# Mutations at the interface of a minibinder designed against FliN

The target was FliN from Planctomycetota, a protein of the switch complex that controls the direction of flagellar rotation. Its binding site was an extended surface of β-strands, bordered by short helices and loops.

Target sequence: MNARPMSSNLNSILSLEVPLIVEIAQRRMPLAEAVNLVHGAIVEFPQASNGELRILVNNKAVGTGTAVKVGENFGVRVSSVGDMTSRVEALGG

Starting minibinder, 76 residues: MLYVTFYLIGPDGKIYKVSVYVRPADAPDEPEEVKVEQIGDYVELSIQLLPDDEYNYIPLSDLIKNGIIKFKRAKQ

Predicted structure:
Amino acid sequence: MNARPMSSNLNSILSLEVPLIVEIAQRRMPLAEAVNLVHGAIVEFPQASNGELRILVNNKAVGTGTAVKVGENFGVRVSSVGDMTSRVEALGG
Amino acid sequence: MLYVTFYLIGPDGKIYKVSVYVRPADAPDEPEEVKVEQIGDYVELSIQLLPDDEYNYIPLSDLIKNGIIKFKRAKQ
């Protein structure tokens, strides 16, 4: 049973490719401190606990994972995924 | 280590040019970019691996189903 109206095809939405951004480090700094940084200062970032990386889709954090190598390519082993399934089903409606 | 330059609007309303080196504690040797956002009285700096080719674009179904998501990095 795969005949469906074109306006609400869940399989087409699930096949939609989205850009995936991996955030490897983040730091928040007071604005007053940032504008007083001397030229060439070194800004250090704390490492996330257990080396976890944030996974972003459409500028939203959707989960976390750890970096792995898959052959010669970069990969991410997913540790947790938020409400992405619920949001995908809502889009497919 | 990355060298980045960005502009901020300071608390005095003036524009500041900031040029700094960025060093994550344990960064991989992969290509990176730094995203800078000014959020109220804070600046948020984010070191990101950005989409570079089709491996950084994945089907939503793969994101939902998999424990490992494969990315392809450009080999330039």
């Amino acid at each position: 049973m795969n005949a469906r109206p074109m306006s609400s095809n869940l399989n087409s939405i699930l096949s939609l490719e989205v850009p995936l951004i991996v955030e490897i480090a983040q730091r928040r700094m007071p604005l007053a401190e940032a504008v007083n940084l001397v030229h060439g200062a070194i800004v250090e970032f704390p490492q996330a606990s257990n080396g976890e990386l944030r996974i972003l889709v459409n500028n939203k954090a959707v989960g976390t994972g750890t970096a792995v190598k898959v052959g010669e390519n970069f990969g991410v082993r997913v540790s947790s995924v938020g409400d992405m399934t619920s949001r995908v089903e809502a889009l497919g409606g | 280590m990355l060298y980045v330059t960005f502009y901020l609007i300071g608390p005095d309303g003036k524009i500041y040019k900031v040029s700094v080196y960025v060093r994550p504690a344990d960064a991989p040797d992969e290509p990176e970019e730094v995203k800078v956002e000014q959020i109220g009285d804070y600046v948020e700096l984010s070191i990101q691996l950005l989409p570079d080719d089709e491996y950084n674009y994945i089907p939503l179904s793969d994101l939902i189903k998999n424990g490992i998501i494969k990315f392809k990095r450009a080999k330039q």

All structures and binding outcomes described here came from computation, not experiment. Each design added mutations to the best design so far, called the parent, and was compared with it. Residues belong to the binder unless labelled as the target's.

## Design 1: E30V/L49T

E30V/L49T ranked better than the starting design and became the parent. In a loop, E30 had only grazed target F74, whereas valine settled against the ring, a more natural partner for a nonpolar side chain. In strand 4, threonine gave up leucine's contact with target F74 but kept the main-chain pairing with target V22, adding packing there and a side-chain hydrogen bond to its backbone. Either mutation could have supplied the gain.

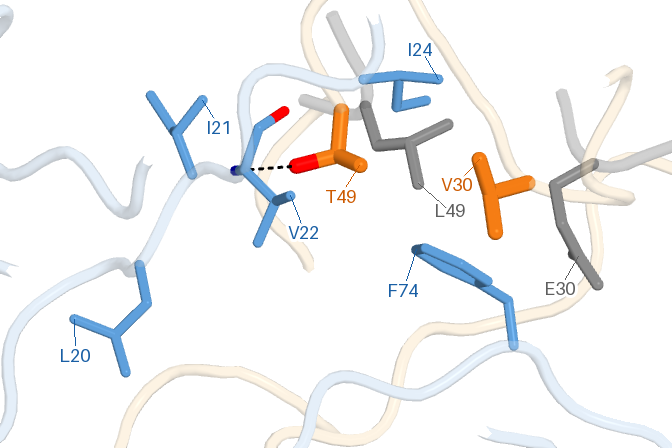
L49T and E30V near target V22, I24 and F74, with old side chains in gray, new ones in orange and target residues in blue. Each close-up shows one of several predicted models, with close polar atoms joined by dashes; the discussion ignores those that don't recur across predictions.

## Design 2: E44D/L60I

E44D/L60I ranked level with the parent and was not kept. Although shorter, aspartate in strand 4 preserved the hydrogen bond to target Q26 and the salt bridge to target R28. Isoleucine at loop position 60 still lay against target L14 and V18 and also reached target I13 and M84. Both mutations conserved the original chemistry, which probably explained the tie.

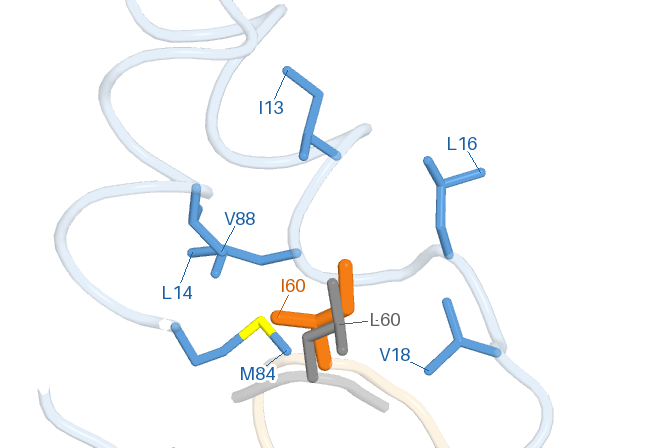
L60I among target I13, L14, V18 and M84.

## Design 3: V30I/E44Q

V30I/E44Q was a poorer predicted binder, so the parent stood. Isoleucine met target F74 as valine had. Neutral glutamine replaced the salt bridge to target R28 with a hydrogen bond and lost contact with target Q26. These changes may have mattered, although the extra bulk at position 30 could also have been responsible.

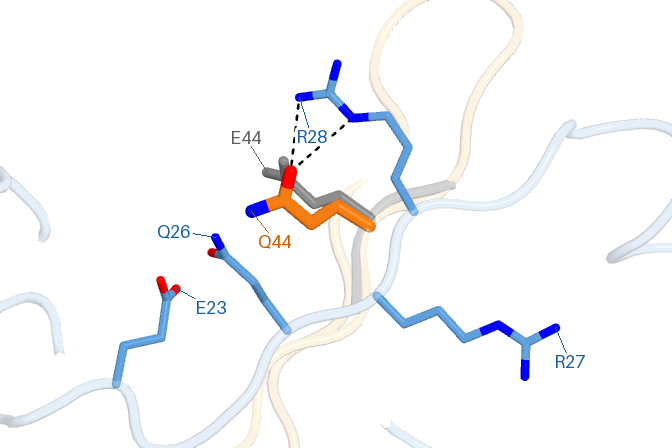
E44Q beside target Q26 and R28.

## Design 4: D26Y/G67A

D26Y/G67A ranked better and was carried forward. In the parent, loop residue D26 had made no consistent contact, but tyrosine rested against target A67 and F74, plausibly covering nonpolar surface that suited a carboxylate poorly. Alanine in strand 6 simply retained glycine's backbone hydrogen bond with target V78. The contacts pointed to tyrosine, though its effect was not isolated.

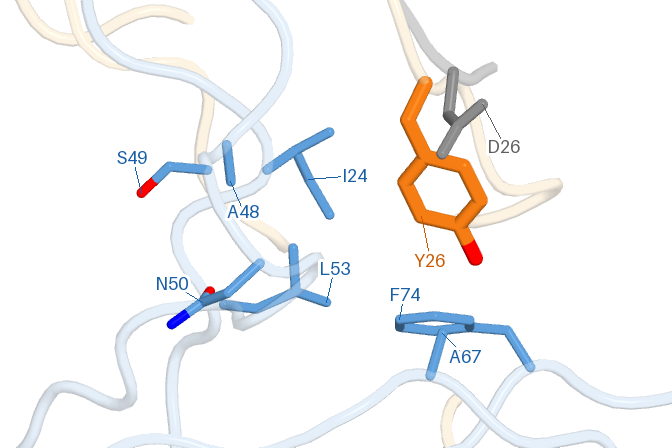
D26Y with target I24, A67 and F74.

## Design 5: P51R/L60N

P51R/L60N ranked far worse and was discarded. The variant could not be placed reliably on the target, leaving only the old contacts to interpret. Loop residue P51 had touched target I21, while L60 had sat among target I13, L14, V18 and L91. Putting charged or polar groups at these hydrophobic patches probably cost packing and made burial unfavorable.

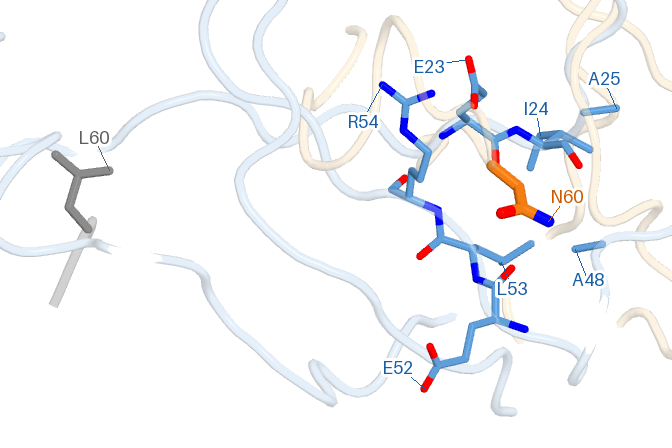
L60N, overlaid on the parent's pose, with target E23, I24, A25 and L53.

## Design 6: V30E/T49L

Restoring the starting residues with V30E/T49L was expected to hurt binding, and the parent was retained. Glutamate no longer engaged target F74. Leucine reached that ring, but lost threonine's contact with target I24 and its side-chain hydrogen bond to the backbone of target V22. The reversal supported the V30 and T49 pair in a second background without separating their contributions.

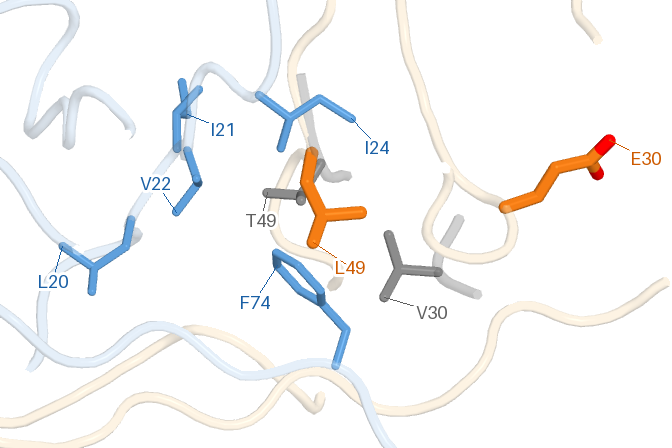
T49L and V30E near target V22, I24 and F74.

## Design 7: V43S/Y57L

V43S/Y57L was a much poorer predicted binder and was dropped. No dependable model of the complex emerged. V43 in strand 4 had nestled against target L31 and A34, and Y57 in strand 5 had spanned target E17, V18 and P19. Serine is polar and less inclined to form strands than valine, while leucine lacks tyrosine's broad face, so both sites may have suffered.

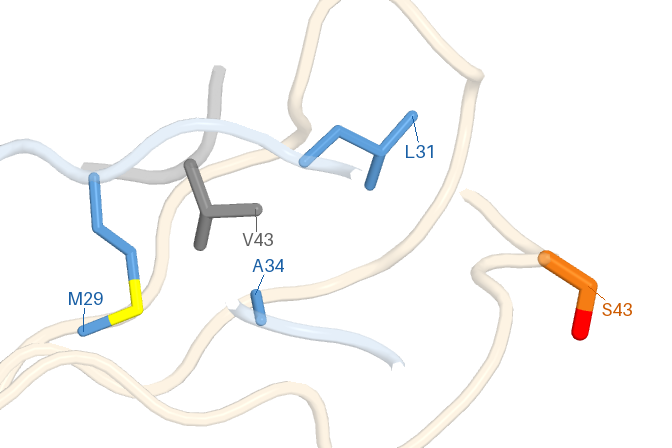
V43S, superimposed on the parent's pose, beside target M29, L31 and A34.

## Design 8: Y16M/I58V

Y16M/I58V was a better predicted binder and became the new parent. Methionine in strand 2 touched target V35, as tyrosine had. Valine in strand 5 kept isoleucine's backbone pairing with target V18 and its packing against target L20. Elsewhere, L60 gained a hydrogen bond with target R87 and L63 reached target I55, while Y3 lost its bond to target H39. The mutated residues' own contacts did not explain the improvement.

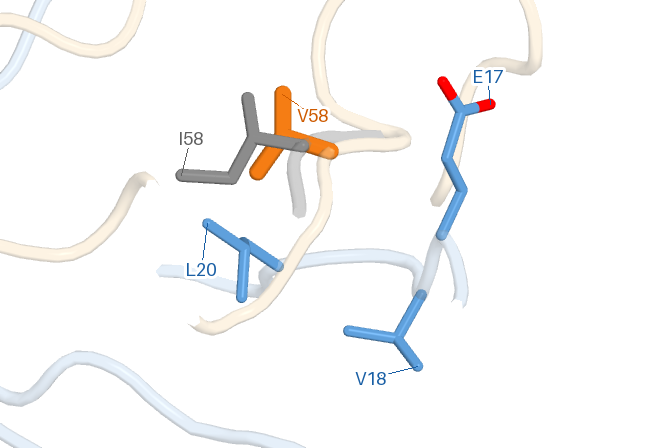
I58V alongside target E17, V18 and L20.

## Design 9: T49Y/N56Q

T49Y/N56Q ranked far below the parent and was set aside. Main-chain pairing survived at both positions, but the side-chain hydrogen bonds from T49 and from N56, in strand 5, to the backbones of target V22 and L20 disappeared. Tyrosine met target F74 instead of target V22 and I24, and P51 lost its hold on target P19 and I21. Short polar side chains appeared to fit this strand edge more closely than longer ones.

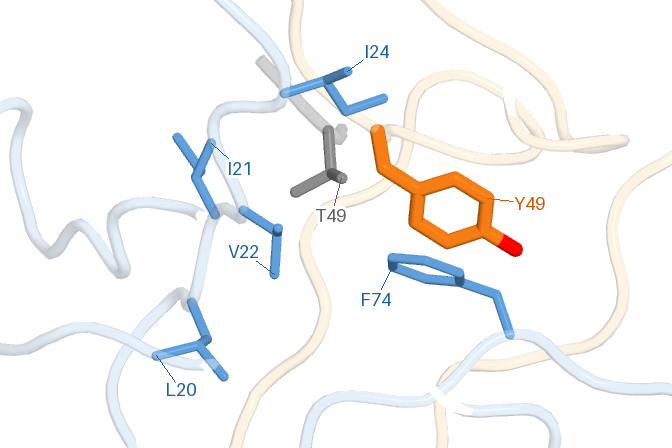
T49Y near target V22, I24 and F74.

## Design 10: D41N/N56I

D41N/N56I was expected to hurt binding and was not adopted. Asparagine at loop position 41 maintained the backbone hydrogen bond with target L31. Isoleucine still paired with target L20 through the main chain, but its side chain could not make asparagine's additional hydrogen bond. Both replacements of N56 had thus lost that bond and accompanied a decline, suggesting that it was useful.

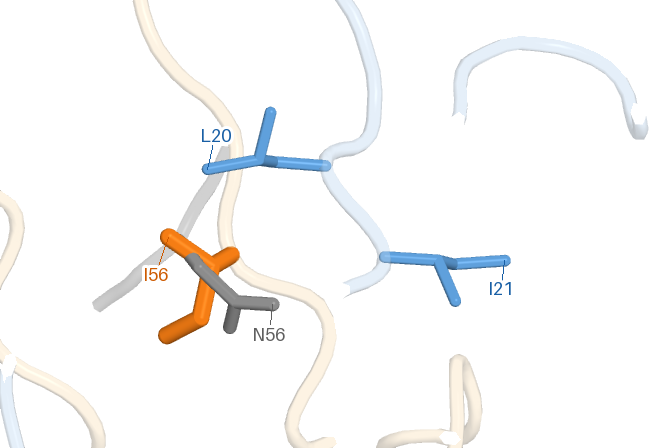
N56I next to target L20 and I21.

## Design 11: V18L/L63W

V18L/L63W ranked worse, leaving the parent in place. V18 in strand 2 had rested against target L37, which leucine only brushed. Tryptophan at loop position 63 kept leucine's contacts with target I55, V62, V78 and V81 and added packing against target L20 and R87. The wider contact was not enough, perhaps because the indole crowded the pocket or because position 18 had loosened.

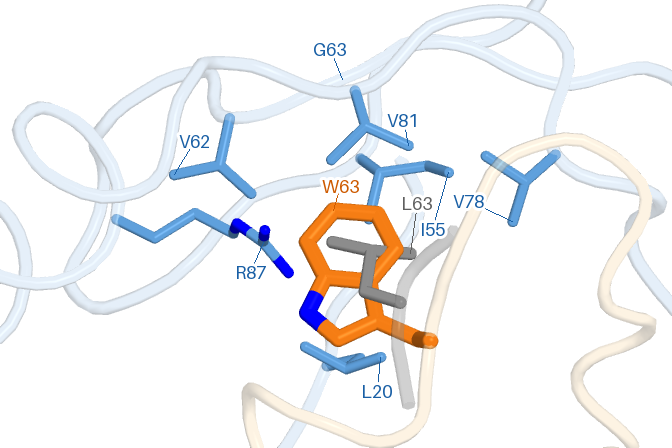
L63W among target L20, I55, V62, V78, V81 and R87.

## Design 12: M16Q/A67Y

M16Q/A67Y left predicted binding essentially unchanged, and the parent remained. Glutamine touched target V35 just as methionine had. Tyrosine retained the backbone hydrogen bond with target V78 and added side-chain packing against it. Both positions seemed tolerant, although opposing effects could have cancelled.

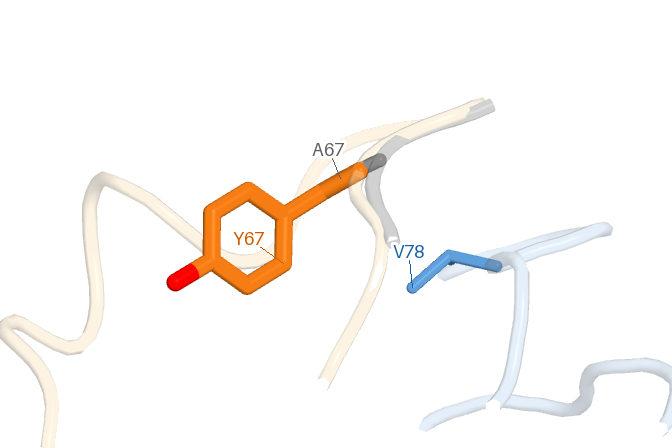
A67Y beside target V78.

## Design 13: V22E/L45F

V22E/L45F was a far poorer predicted binder and was rejected. V22 in strand 2 and L45 in strand 4 had both leaned on target F45. Glutamate abandoned that ring and made only marginal contact with target Q47. The new phenylalanine kept the ring contact and reached target M29, but L8 lost target L31 and A34. A charge beside this hydrophobic cluster, crowding within it, or both may have caused the decline.

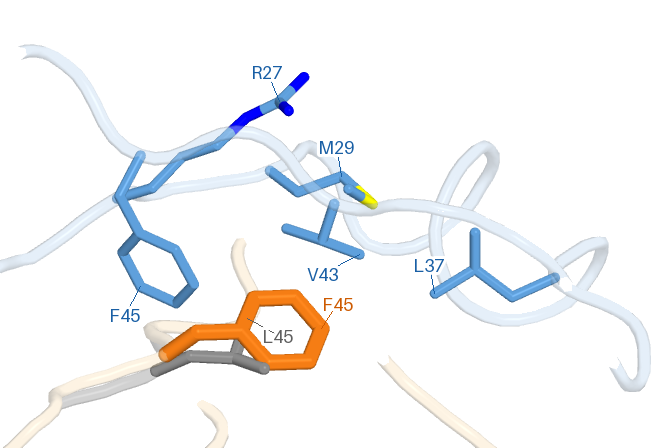
L45F with target R27, M29, L37, V43 and F45.

## Design 14: E44Y/K65E

E44Y/K65E ranked about the same as the parent and was not retained. Tyrosine lay against target R28, giving up the salt bridge and the hydrogen bond to target Q26. Loop position 65 stayed at the fringe of the interface with either charge. The salt bridge therefore appeared replaceable, possibly because an aromatic ring can pack against arginine in a way that glutamine had not.

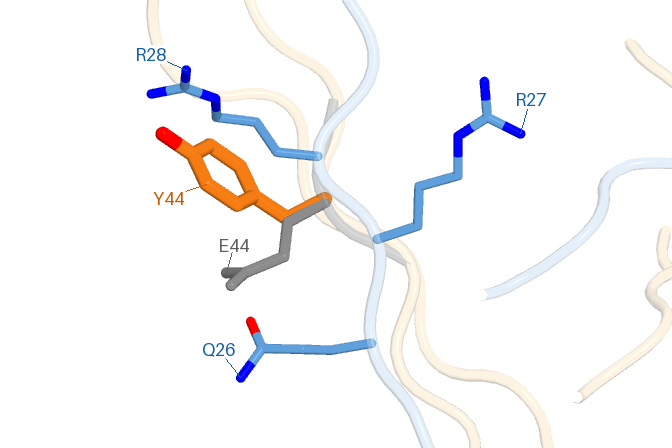
E44Y beside target Q26, R27 and R28.

## Design 15: E44R/S61A

E44R/S61A ranked far worse and was not pursued. Its position on the target was too uncertain to interpret. Arginine would have put a positive charge where glutamate had paired with target R28, making repulsion a plausible cause. Loop residue S61 had contacted target L14 through packing and a backbone hydrogen bond, so the loss of its hydroxyl was a less obvious, though possible, contributor.

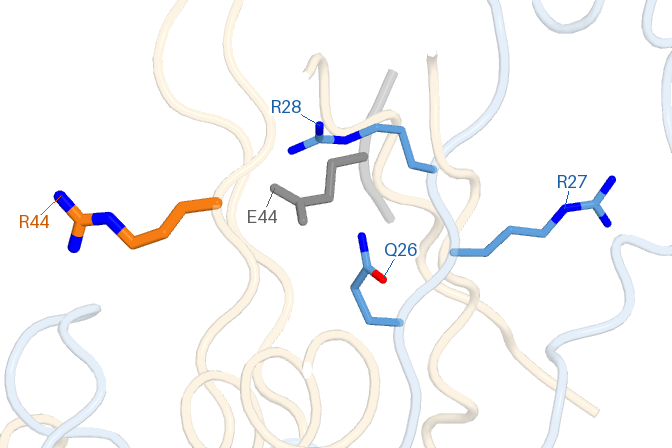
E44R, laid over the parent's pose, near target Q26, R27 and R28.

## Design 16: A67R/R73A

A67R/R73A was expected to hurt binding, and the parent was kept. Arginine at position 67 made the same backbone hydrogen bond with target V78 as alanine. Shortening loop residue R73 removed its salt bridge with target E72 and most of its contact with target N73. Because position 67 had accommodated tyrosine, the loss of R73 seemed the likelier cause.

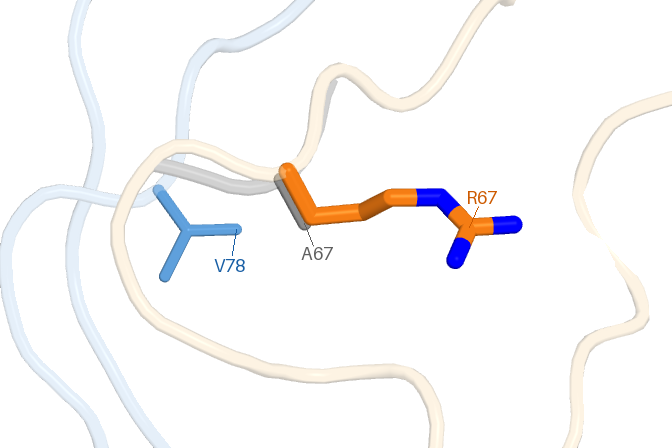
A67R next to target V78.

## Design 17: I47K/F71S

I47K/F71S was a much poorer predicted binder and was discarded. Lysine in strand 4 kept isoleucine's backbone pairing and still touched target I24 and F45, but brought a charge to a nonpolar site. Serine in strand 6 remained paired with target F74 while losing phenylalanine's packing against target V22 and F74. Y26 also lost contact with target F74. Backbone pairing apparently could not compensate for disrupted hydrophobic packing.

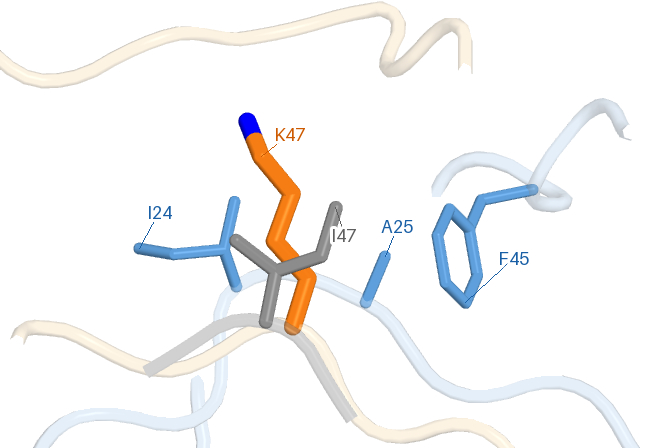
I47K with target I24, A25 and F45.

## The final design and what FliN favors

Design 8 was the best overall, combining E30V/L49T, D26Y/G67A and Y16M/I58V. It ranked far better than the starting design, and its interface was predicted with confidence.

Final sequence: MLYVTFYLIGPDGKIMKVSVYVRPAYAPDVPEEVKVEQIGDYVELSIQTLPDDEYNYVPLSDLIKNAIIKFKRAKQ

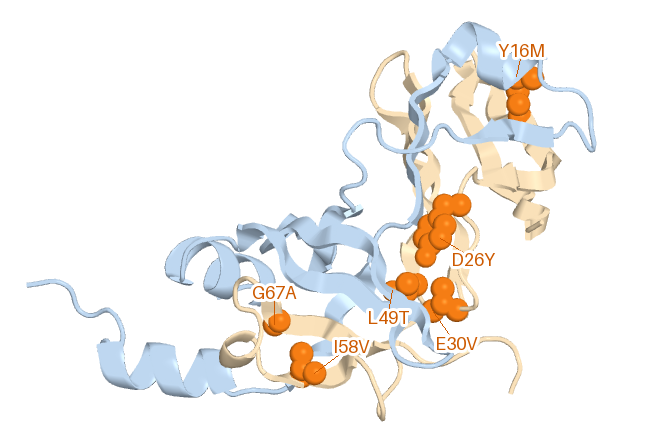
The final complex, with the target in pale blue, the binder in pale orange and side chains differing from the start as orange spheres.

The predictions favored a binder that paired its strands with the target's and filled the neighboring hydrophobic surfaces. Strand 2 followed target G40 to F45, strand 4 target V22 to M29, strand 5 target V18 to L20, and strand 6 target F74 to V78.

Because mutations came in pairs, individual preferences remained inferences. The models favored nonpolar side chains at Y26, V30 and F71 around target F74; at V22, L45 and I47 around target F45; at V43 against target L31 and A34; and at position 60, leucine or isoleucine, against target L14 and V18. The short polar residues T49 and N56 suited the exposed backbone of target V22 and L20. An acid or tyrosine at position 44 suited target R28, and R73 complemented target E72. Positions 16, 65 and 67 appeared more permissive.

The predictions argued against charged or small polar residues in the hydrophobic clusters, a positive charge facing target R28, and larger side chains at positions 49 and 56. Added bulk at positions 45 and 63 also accompanied poorer rankings, so a close chemical fit appeared more valuable than a wider spread of contacts.